# A helical minibinder against a DUF4279 protein

Target, a DUF4279 domain-containing protein from Oxalobacteraceae: MNDYLIESYVGVGPIKLGMKRDDVHALIGPPKSSSTADPAEDVVDYWHANSLQLTFSEDVRELVEISLYPGLDGVEFRGIKLFEERGVDVLKQLRDLDSKPRVITGVSIFLQLGLAVAGFEHDEDDDKSVTVFAHGLWDE

Starting minibinder: GERELLERLAELREEHEALKPELRAAEAAYAAAMAAGDPAQAKKYGDLVGYLTFQIRQVRRAYFQTVRRIYILRNQ

A model of the two together, with the target as the first chain:
Amino acid sequence: MNDYLIESYVGVGPIKLGMKRDDVHALIGPPKSSSTADPAEDVVDYWHANSLQLTFSEDVRELVEISLYPGLDGVEFRGIKLFEERGVDVLKQLRDLDSKPRVITGVSIFLQLGLAVAGFEHDEDDDKSVTVFAHGLWDE
Amino acid sequence: GERELLERLAELREEHEALKPELRAAEAAYAAAMAAGDPAQAKKYGDLVGYLTFQIRQVRRAYFQTVRRIYILRNQ
């Protein structure tokens, strides 16, 4: 199965939102590096030349965000190849699925889809990112 | 408040734009080392490309988190 198939509010491939950090490490191995991040000093683990970034909330110590960058093979949501198609075409397809994303300075947040995208608004070579997030993270 | 967060976004955008030419220079140096058949220089500049890519992704991550804070603030 595709290791980077995104499922809204569920996860990315075998990596599921809500997993404990130790369970993720048992599943996919130890991260290459880690950092702490605001707010609340969440832990961020990095794999694959920092193309896969997992954020574990300090509060409940569970996986709450999965951030994906180009370099990961086959990143896909509902048949859309997020890093293989033109960014504007990806945005059009995502808007067909969720027509009213919240847009803040180059970031489109699709609350119905549980994901946010950045760097897709131009044909130029910006480093794109896709973040898959847990319920409750954007409605606090 | 929101003004400080918007200023933070502007700072992060500036940092991102400053890192882009450094990455392009490192990529060019890597390509030159590969064309010259110089494995020591290819490793040196390949590692630098990796480091700069990591720095850019950290800046973009900070940008995304700042956007989230603005969104939450606006929807309180």

The binder lays its second helix across the target's strands and adjoining loops, from a polar region around target Tyr46 and Asn50 to a more hydrophobic patch around Ile104, Val107 and Trp138. All structures and binding outcomes here are predictions, with no experimental measurements behind them. Each variant is built on the baseline, the best design so far, and compared with it.

## Around the edges of the site

Replacing binder Arg68 with Asn sharply diminishes predicted affinity. Arginine lies against target Leu137 and Trp138, whereas the variant yields no reliable model of the complex. A short polar side chain plausibly covers this hydrophobic surface poorly.

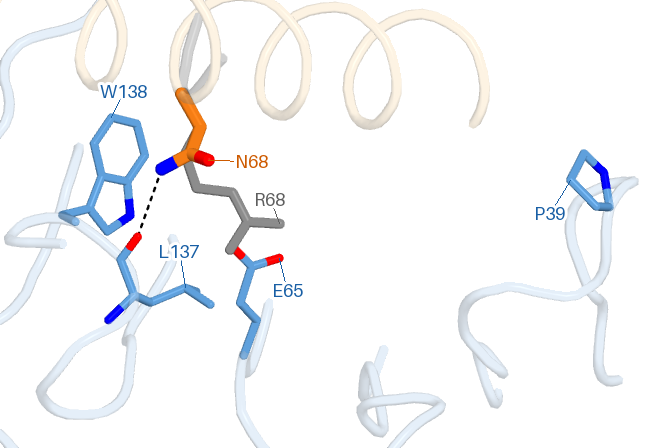
Arg68 to Asn, with the old side chain gray, the new one orange, and target residues including Leu137 and Trp138 blue. The close-ups each come from a single predicted structure, whose polar contacts are dashed; the discussion ignores those that don't recur across predictions.

As a result of binder Phe54 to Leu, computed affinity is essentially unchanged. Leucine keeps the ring's contact with target Asn50 and adds Ala49, suggesting that aromaticity is dispensable here. The baseline keeps Phe54.

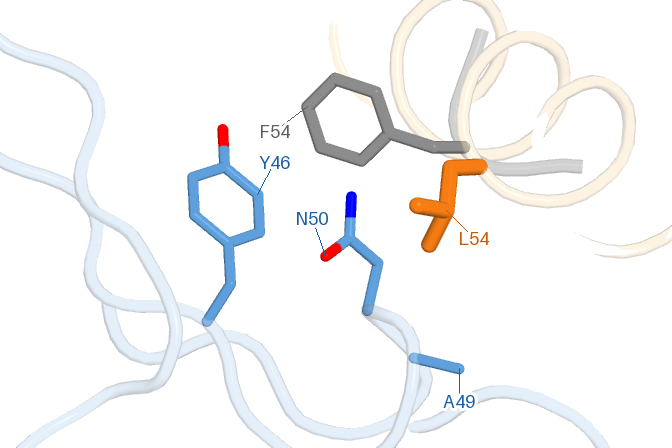
Phe54 to Leu, with target Tyr46, Ala49 and Asn50.

In the modelled complex, the binder's Arg13 to Leu variant binds about as favorably as the baseline. This first-helix arginine only grazes target Thr105, and leucine finds no lasting partner, so little seems to be at stake. Arg13 stays.

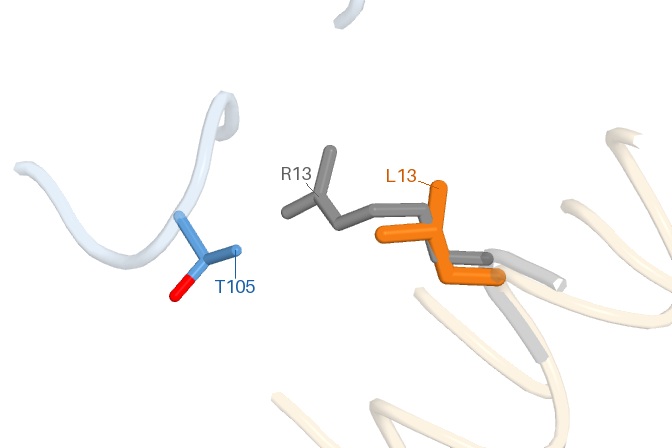
Arg13 to Leu, with target Thr105.

Judged against the baseline, binder Arg68 to Met gives a predicted hold neither firmer nor looser. Methionine keeps target Trp138 and trades Leu137 for Ile109, while binder Phe64 and Tyr71 lose their packing against Trp138. Its long nonpolar chain may stand in for arginine's hydrocarbon stem in this setting. Arg68 stays.

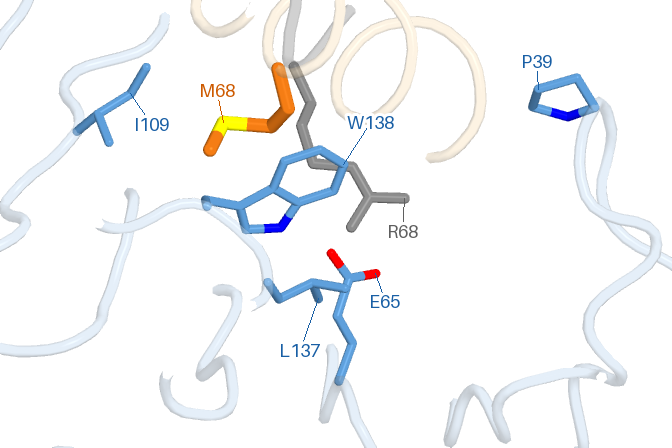
Arg68 to Met, with target Ile109, Leu137 and Trp138.

With binder Gln58 to Phe, predicted affinity is roughly retained. A hydrogen bond to target Tyr46 gives way to a glancing contact, so glutamine's bond appears to contribute little overall. The baseline is unchanged.

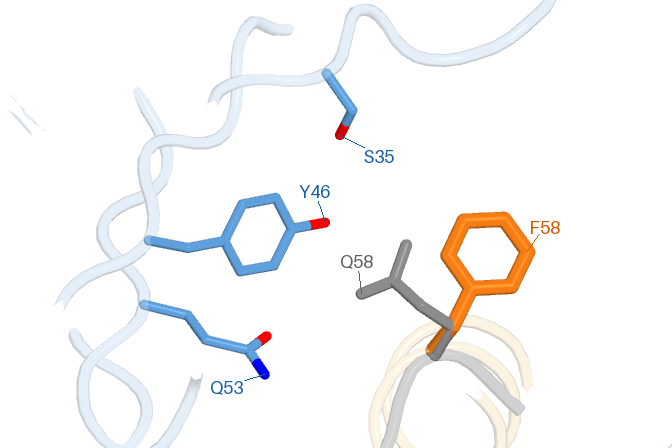
Gln58 to Phe, with target Ser35, Tyr46 and Gln53.

## The patch around target Trp138

As a result of binder Gln65 to His together with Tyr71 to Trp, computed affinity falls. His65 preserves the hydrogen bond to target Glu65. Trp71 still rests against target Arg102, Ile104 and Trp138, and adds a bond to the Trp138 backbone. Elsewhere, binder Arg60 loses its packing against target Asp127. These contacts do not clearly explain the decline, and neither replacement can be blamed alone. Both are dropped.

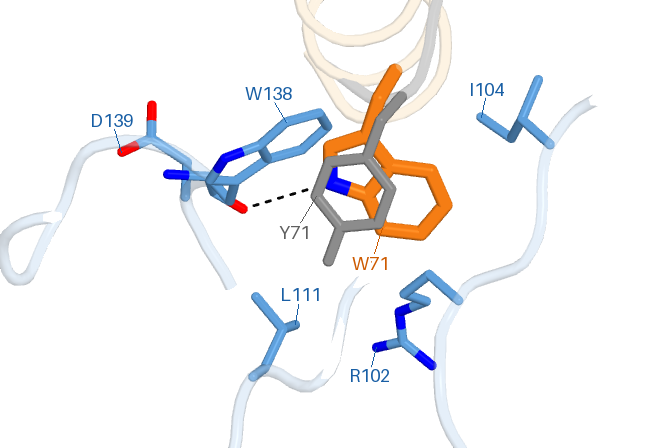
Tyr71 to Trp, with target Arg102, Ile104 and Trp138.

The variant combining binder Leu52 to Val and Phe64 to Leu is modelled to bind more favorably than the baseline. Position 52 has no persistent target contact in either form. Leu64 keeps target Thr131 and Trp138 but gives up Val107 and Ala116. Meanwhile, binder Val67 reaches target Trp138, and binder Arg57 bonds to the backbone of target Asn50. The smaller leucine may let the helix settle differently, though the gain belongs to the pair. Both enter the baseline.

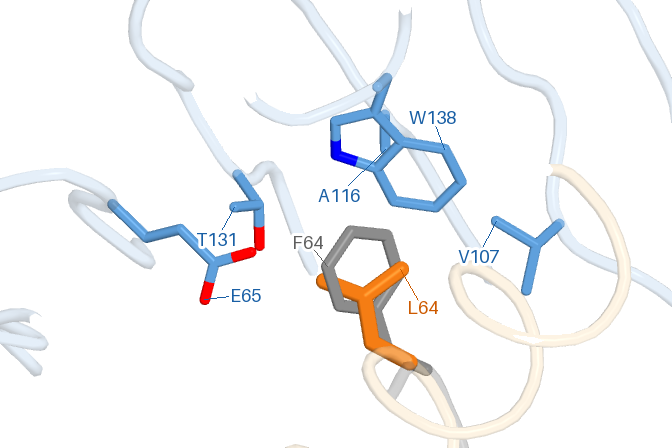
Phe64 to Leu, with target Val107, Ala116, Thr131 and Trp138.

Against this baseline, binder Tyr71 to Arg makes the predicted hold far looser. Arginine still touches target Arg102 and Ile104, but exchanges packing against Trp138 for a bond to its backbone. Binder Leu64 and Val67 also lose that tryptophan. Repulsion from the positively charged Arg102 and poorer hydrophobic cover are likely causes. Tyr71 stays.

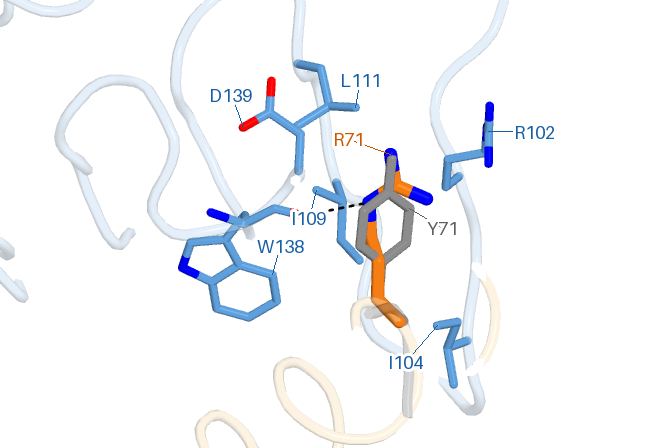
Tyr71 to Arg, with target Arg102, Ile104 and Trp138.

## Near target Tyr69 and Tyr46

With binder Arg60 to Val, predicted affinity diminishes. Arginine lies against target Tyr69 and Asp127 and hydrogen-bonds to Ser129 and the Asp127 backbone; valine keeps only Tyr69. Binder Leu64 also shifts from target Thr131 and Trp138 to Val107. Beta-branched valine suits helices poorly and may disturb the packing one turn away. It is not kept.

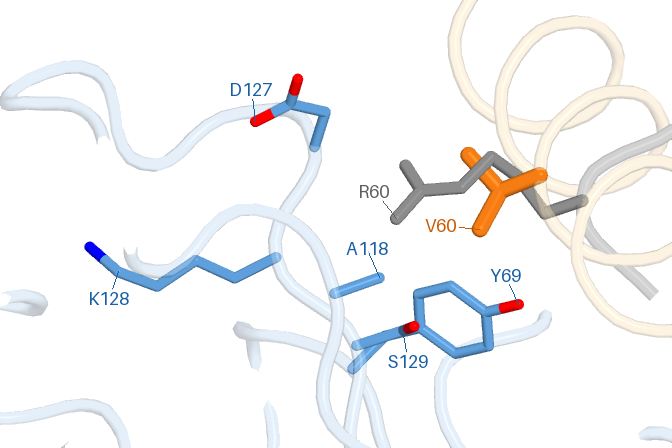
Arg60 to Val, with target Tyr69, Asp127 and Ser129.

As a result of binder Gln58 to Asp, computed affinity rises. In this baseline, glutamine only brushes target Ser35 and Tyr46, whereas aspartate hydrogen-bonds to Tyr46. Nearby, binder Phe54 moves from target Asn50 to Ser35. A short carboxylate is a good acceptor for a tyrosine hydroxyl, which may account for the gain. Asp58 joins the baseline.

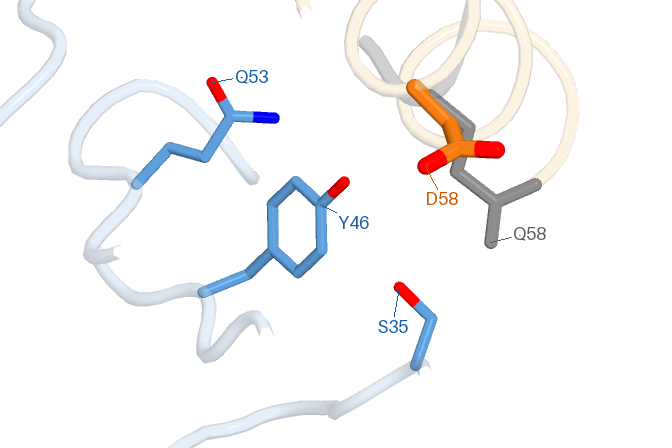
Gln58 to Asp, with target Ser35, Tyr46 and Gln53.

## The loop at target Leu137

In the modelled complex, the binder's Arg68 to Val variant binds far less favorably than the baseline. Valine touches target Trp138 but loses Leu137, and binder Arg61 parts from target Ala37. Like asparagine, valine is probably too short to cover the loop. Arg68 stays.

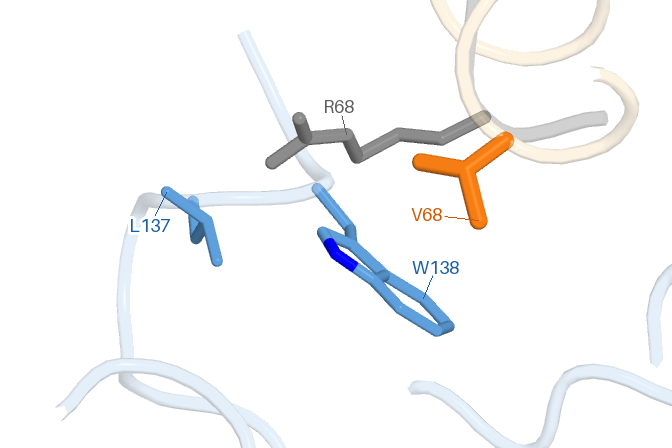
Arg68 to Val, with target Leu137 and Trp138.

Judged against the current baseline, binder Arg68 to Met gives a much looser predicted hold. Methionine again loses target Leu137, but this time meets only Trp138, without the Ile109 contact that may have compensated earlier. The baseline has since acquired Val52, Leu64 and Asp58, so tolerance of a replacement appears to depend on the surrounding sequence. Arginine remains.

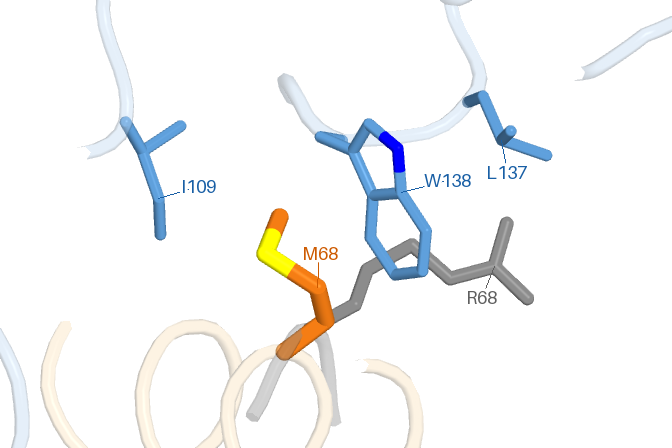
Arg68 to Met, with target Ile109, Leu137 and Trp138.

## The middle of the site

With binder Arg60 to Lys, predicted affinity is about the same. Lysine preserves the contacts with target Tyr69 and Asp127, including the backbone bond, but loses Ser129, which therefore seems dispensable as a partner. The baseline is unchanged.

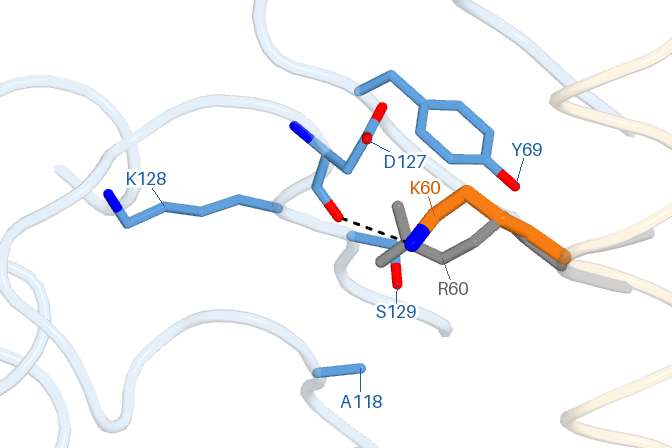
Arg60 to Lys, with target Tyr69, Asp127 and Ser129.

As a result of binder Arg61 to His, computed affinity is neither clearly gained nor lost. Histidine keeps target Val44 and Gln53, gives up Ala37, and both touches and hydrogen-bonds to Thr55. The exchange looks even, and Arg61 stays.

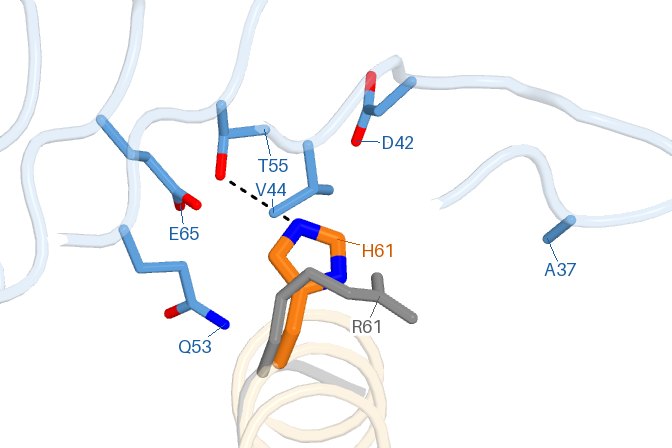
Arg61 to His, with target Ala37, Val44, Gln53 and Thr55.

## Beside target Arg102

The binder's Tyr71 to Asn variant is modelled to bind less favorably than the baseline. Asparagine hydrogen-bonds to target Arg102, as tyrosine does here, and keeps Ile104 while adding Ile109 and a bond to the Trp138 backbone. However, the ring's packing against Arg102, Leu111 and Trp138 disappears. Polar bonds apparently cannot replace that broad surface, and Tyr71 stays.

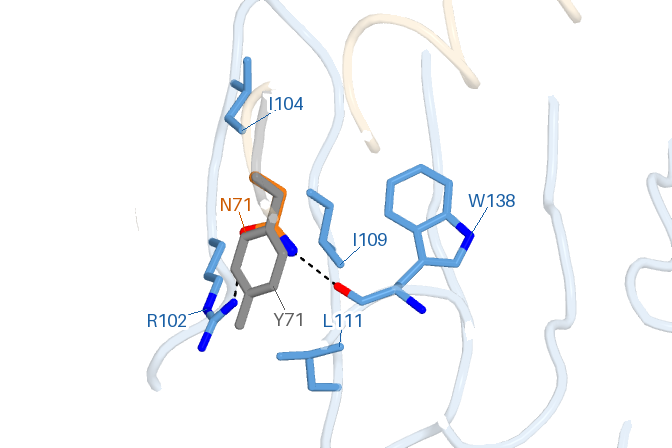
Tyr71 to Asn, with target Arg102, Ile104, Leu111 and Trp138.

Compared with the baseline, binder Asn75 to Thr leaves the predicted hold about as firm. A hydrogen bond to target Arg102 fades to a light touch, and binder Tyr71 loses its own bond to that arginine. These bonds probably add little, perhaps because water competes for them. Asn75 stays.

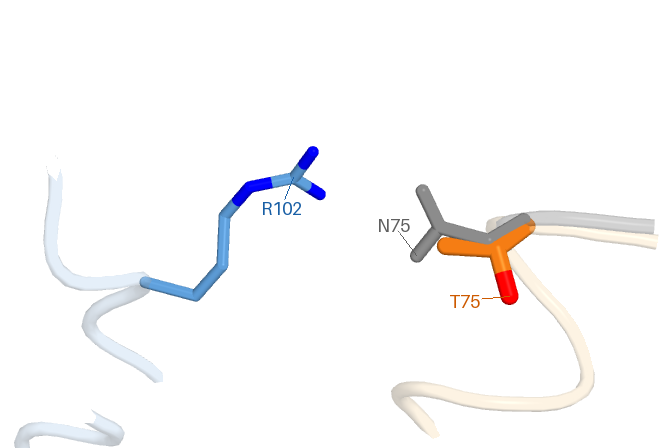
Asn75 to Thr, with target Arg102.

## From target Asp127 to Asn50

With binder Arg60 to Gln, predicted affinity improves over the baseline. Glutamine keeps only target Tyr69, losing Asp127 and Ser129, while binder Gln65 gains a bond to target Glu65 and binder Glu17 comes near the like-charged target Asp127. The contacts do not readily explain the gain. Valine has the same lone partner, but glutamine suits a helix better and leaves the contacts of binder Leu64 intact, which may distinguish them. Gln60 enters the baseline.

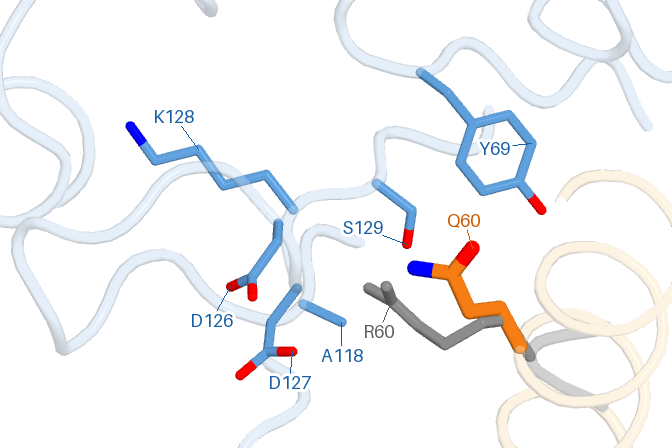
Arg60 to Gln, with target Tyr69, Asp127 and Ser129.

As a result of binder Arg57 to Val, computed affinity drops. Valine still meets target Tyr46, Asn50 and Tyr69, but its side chain cannot bond to the Asn50 backbone, and its own backbone bond moves from target Gln53 to Tyr69. The missing donor or the beta branch could be responsible. Arg57 stays.

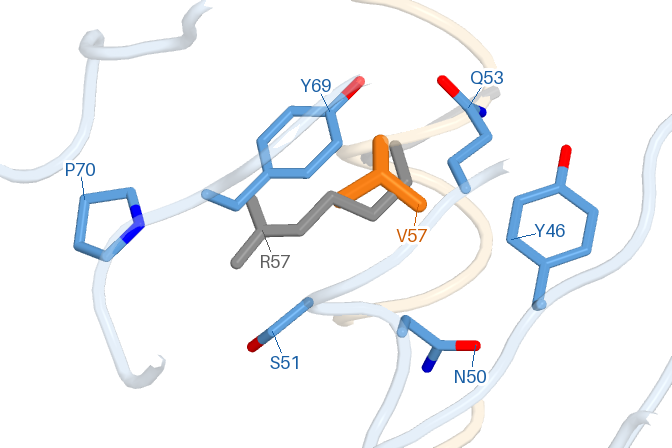
Arg57 to Val, with target Tyr46, Asn50, Gln53 and Tyr69.

## The interface as a whole

The best design carries Leu52 to Val, Gln58 to Asp, Arg60 to Gln and Phe64 to Leu, and is predicted to bind far better than the start.

Its sequence: GERELLERLAELREEHEALKPELRAAEAAYAAAMAAGDPAQAKKYGDLVGYVTFQIRDVQRAYLQTVRRIYILRNQ

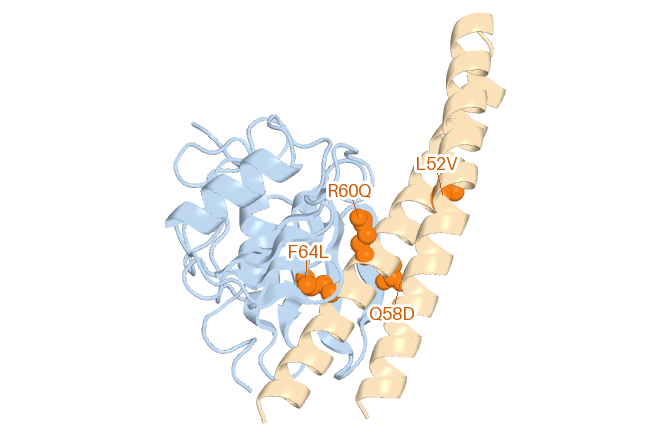
The final complex, with the target pale blue, the binder pale orange, and side chains that differ from the start as orange spheres.

The predictions favor a helix that covers the target's Ile104, Val107 and Trp138 patch. On the binder, that means a long arginine at 68, tyrosine at 71 and leucine at 64, the last tested only alongside Val52. Binder Tyr63, Val67 and Ile70 also line this patch but are never varied.

Across the polar region, the models favor binder Arg57 as a hydrogen-bond donor, neutral glutamine at 60 and aspartate at 58, although the aspartate's bond to target Tyr46 does not persist in the final model. Binder positions 13, 54, 61 and 75 each tolerate the one alternative tried. The predictions argue against valine at 57 or 60, against arginine or asparagine at 71, and against short side chains at 68, where even methionine is acceptable only in the starting context.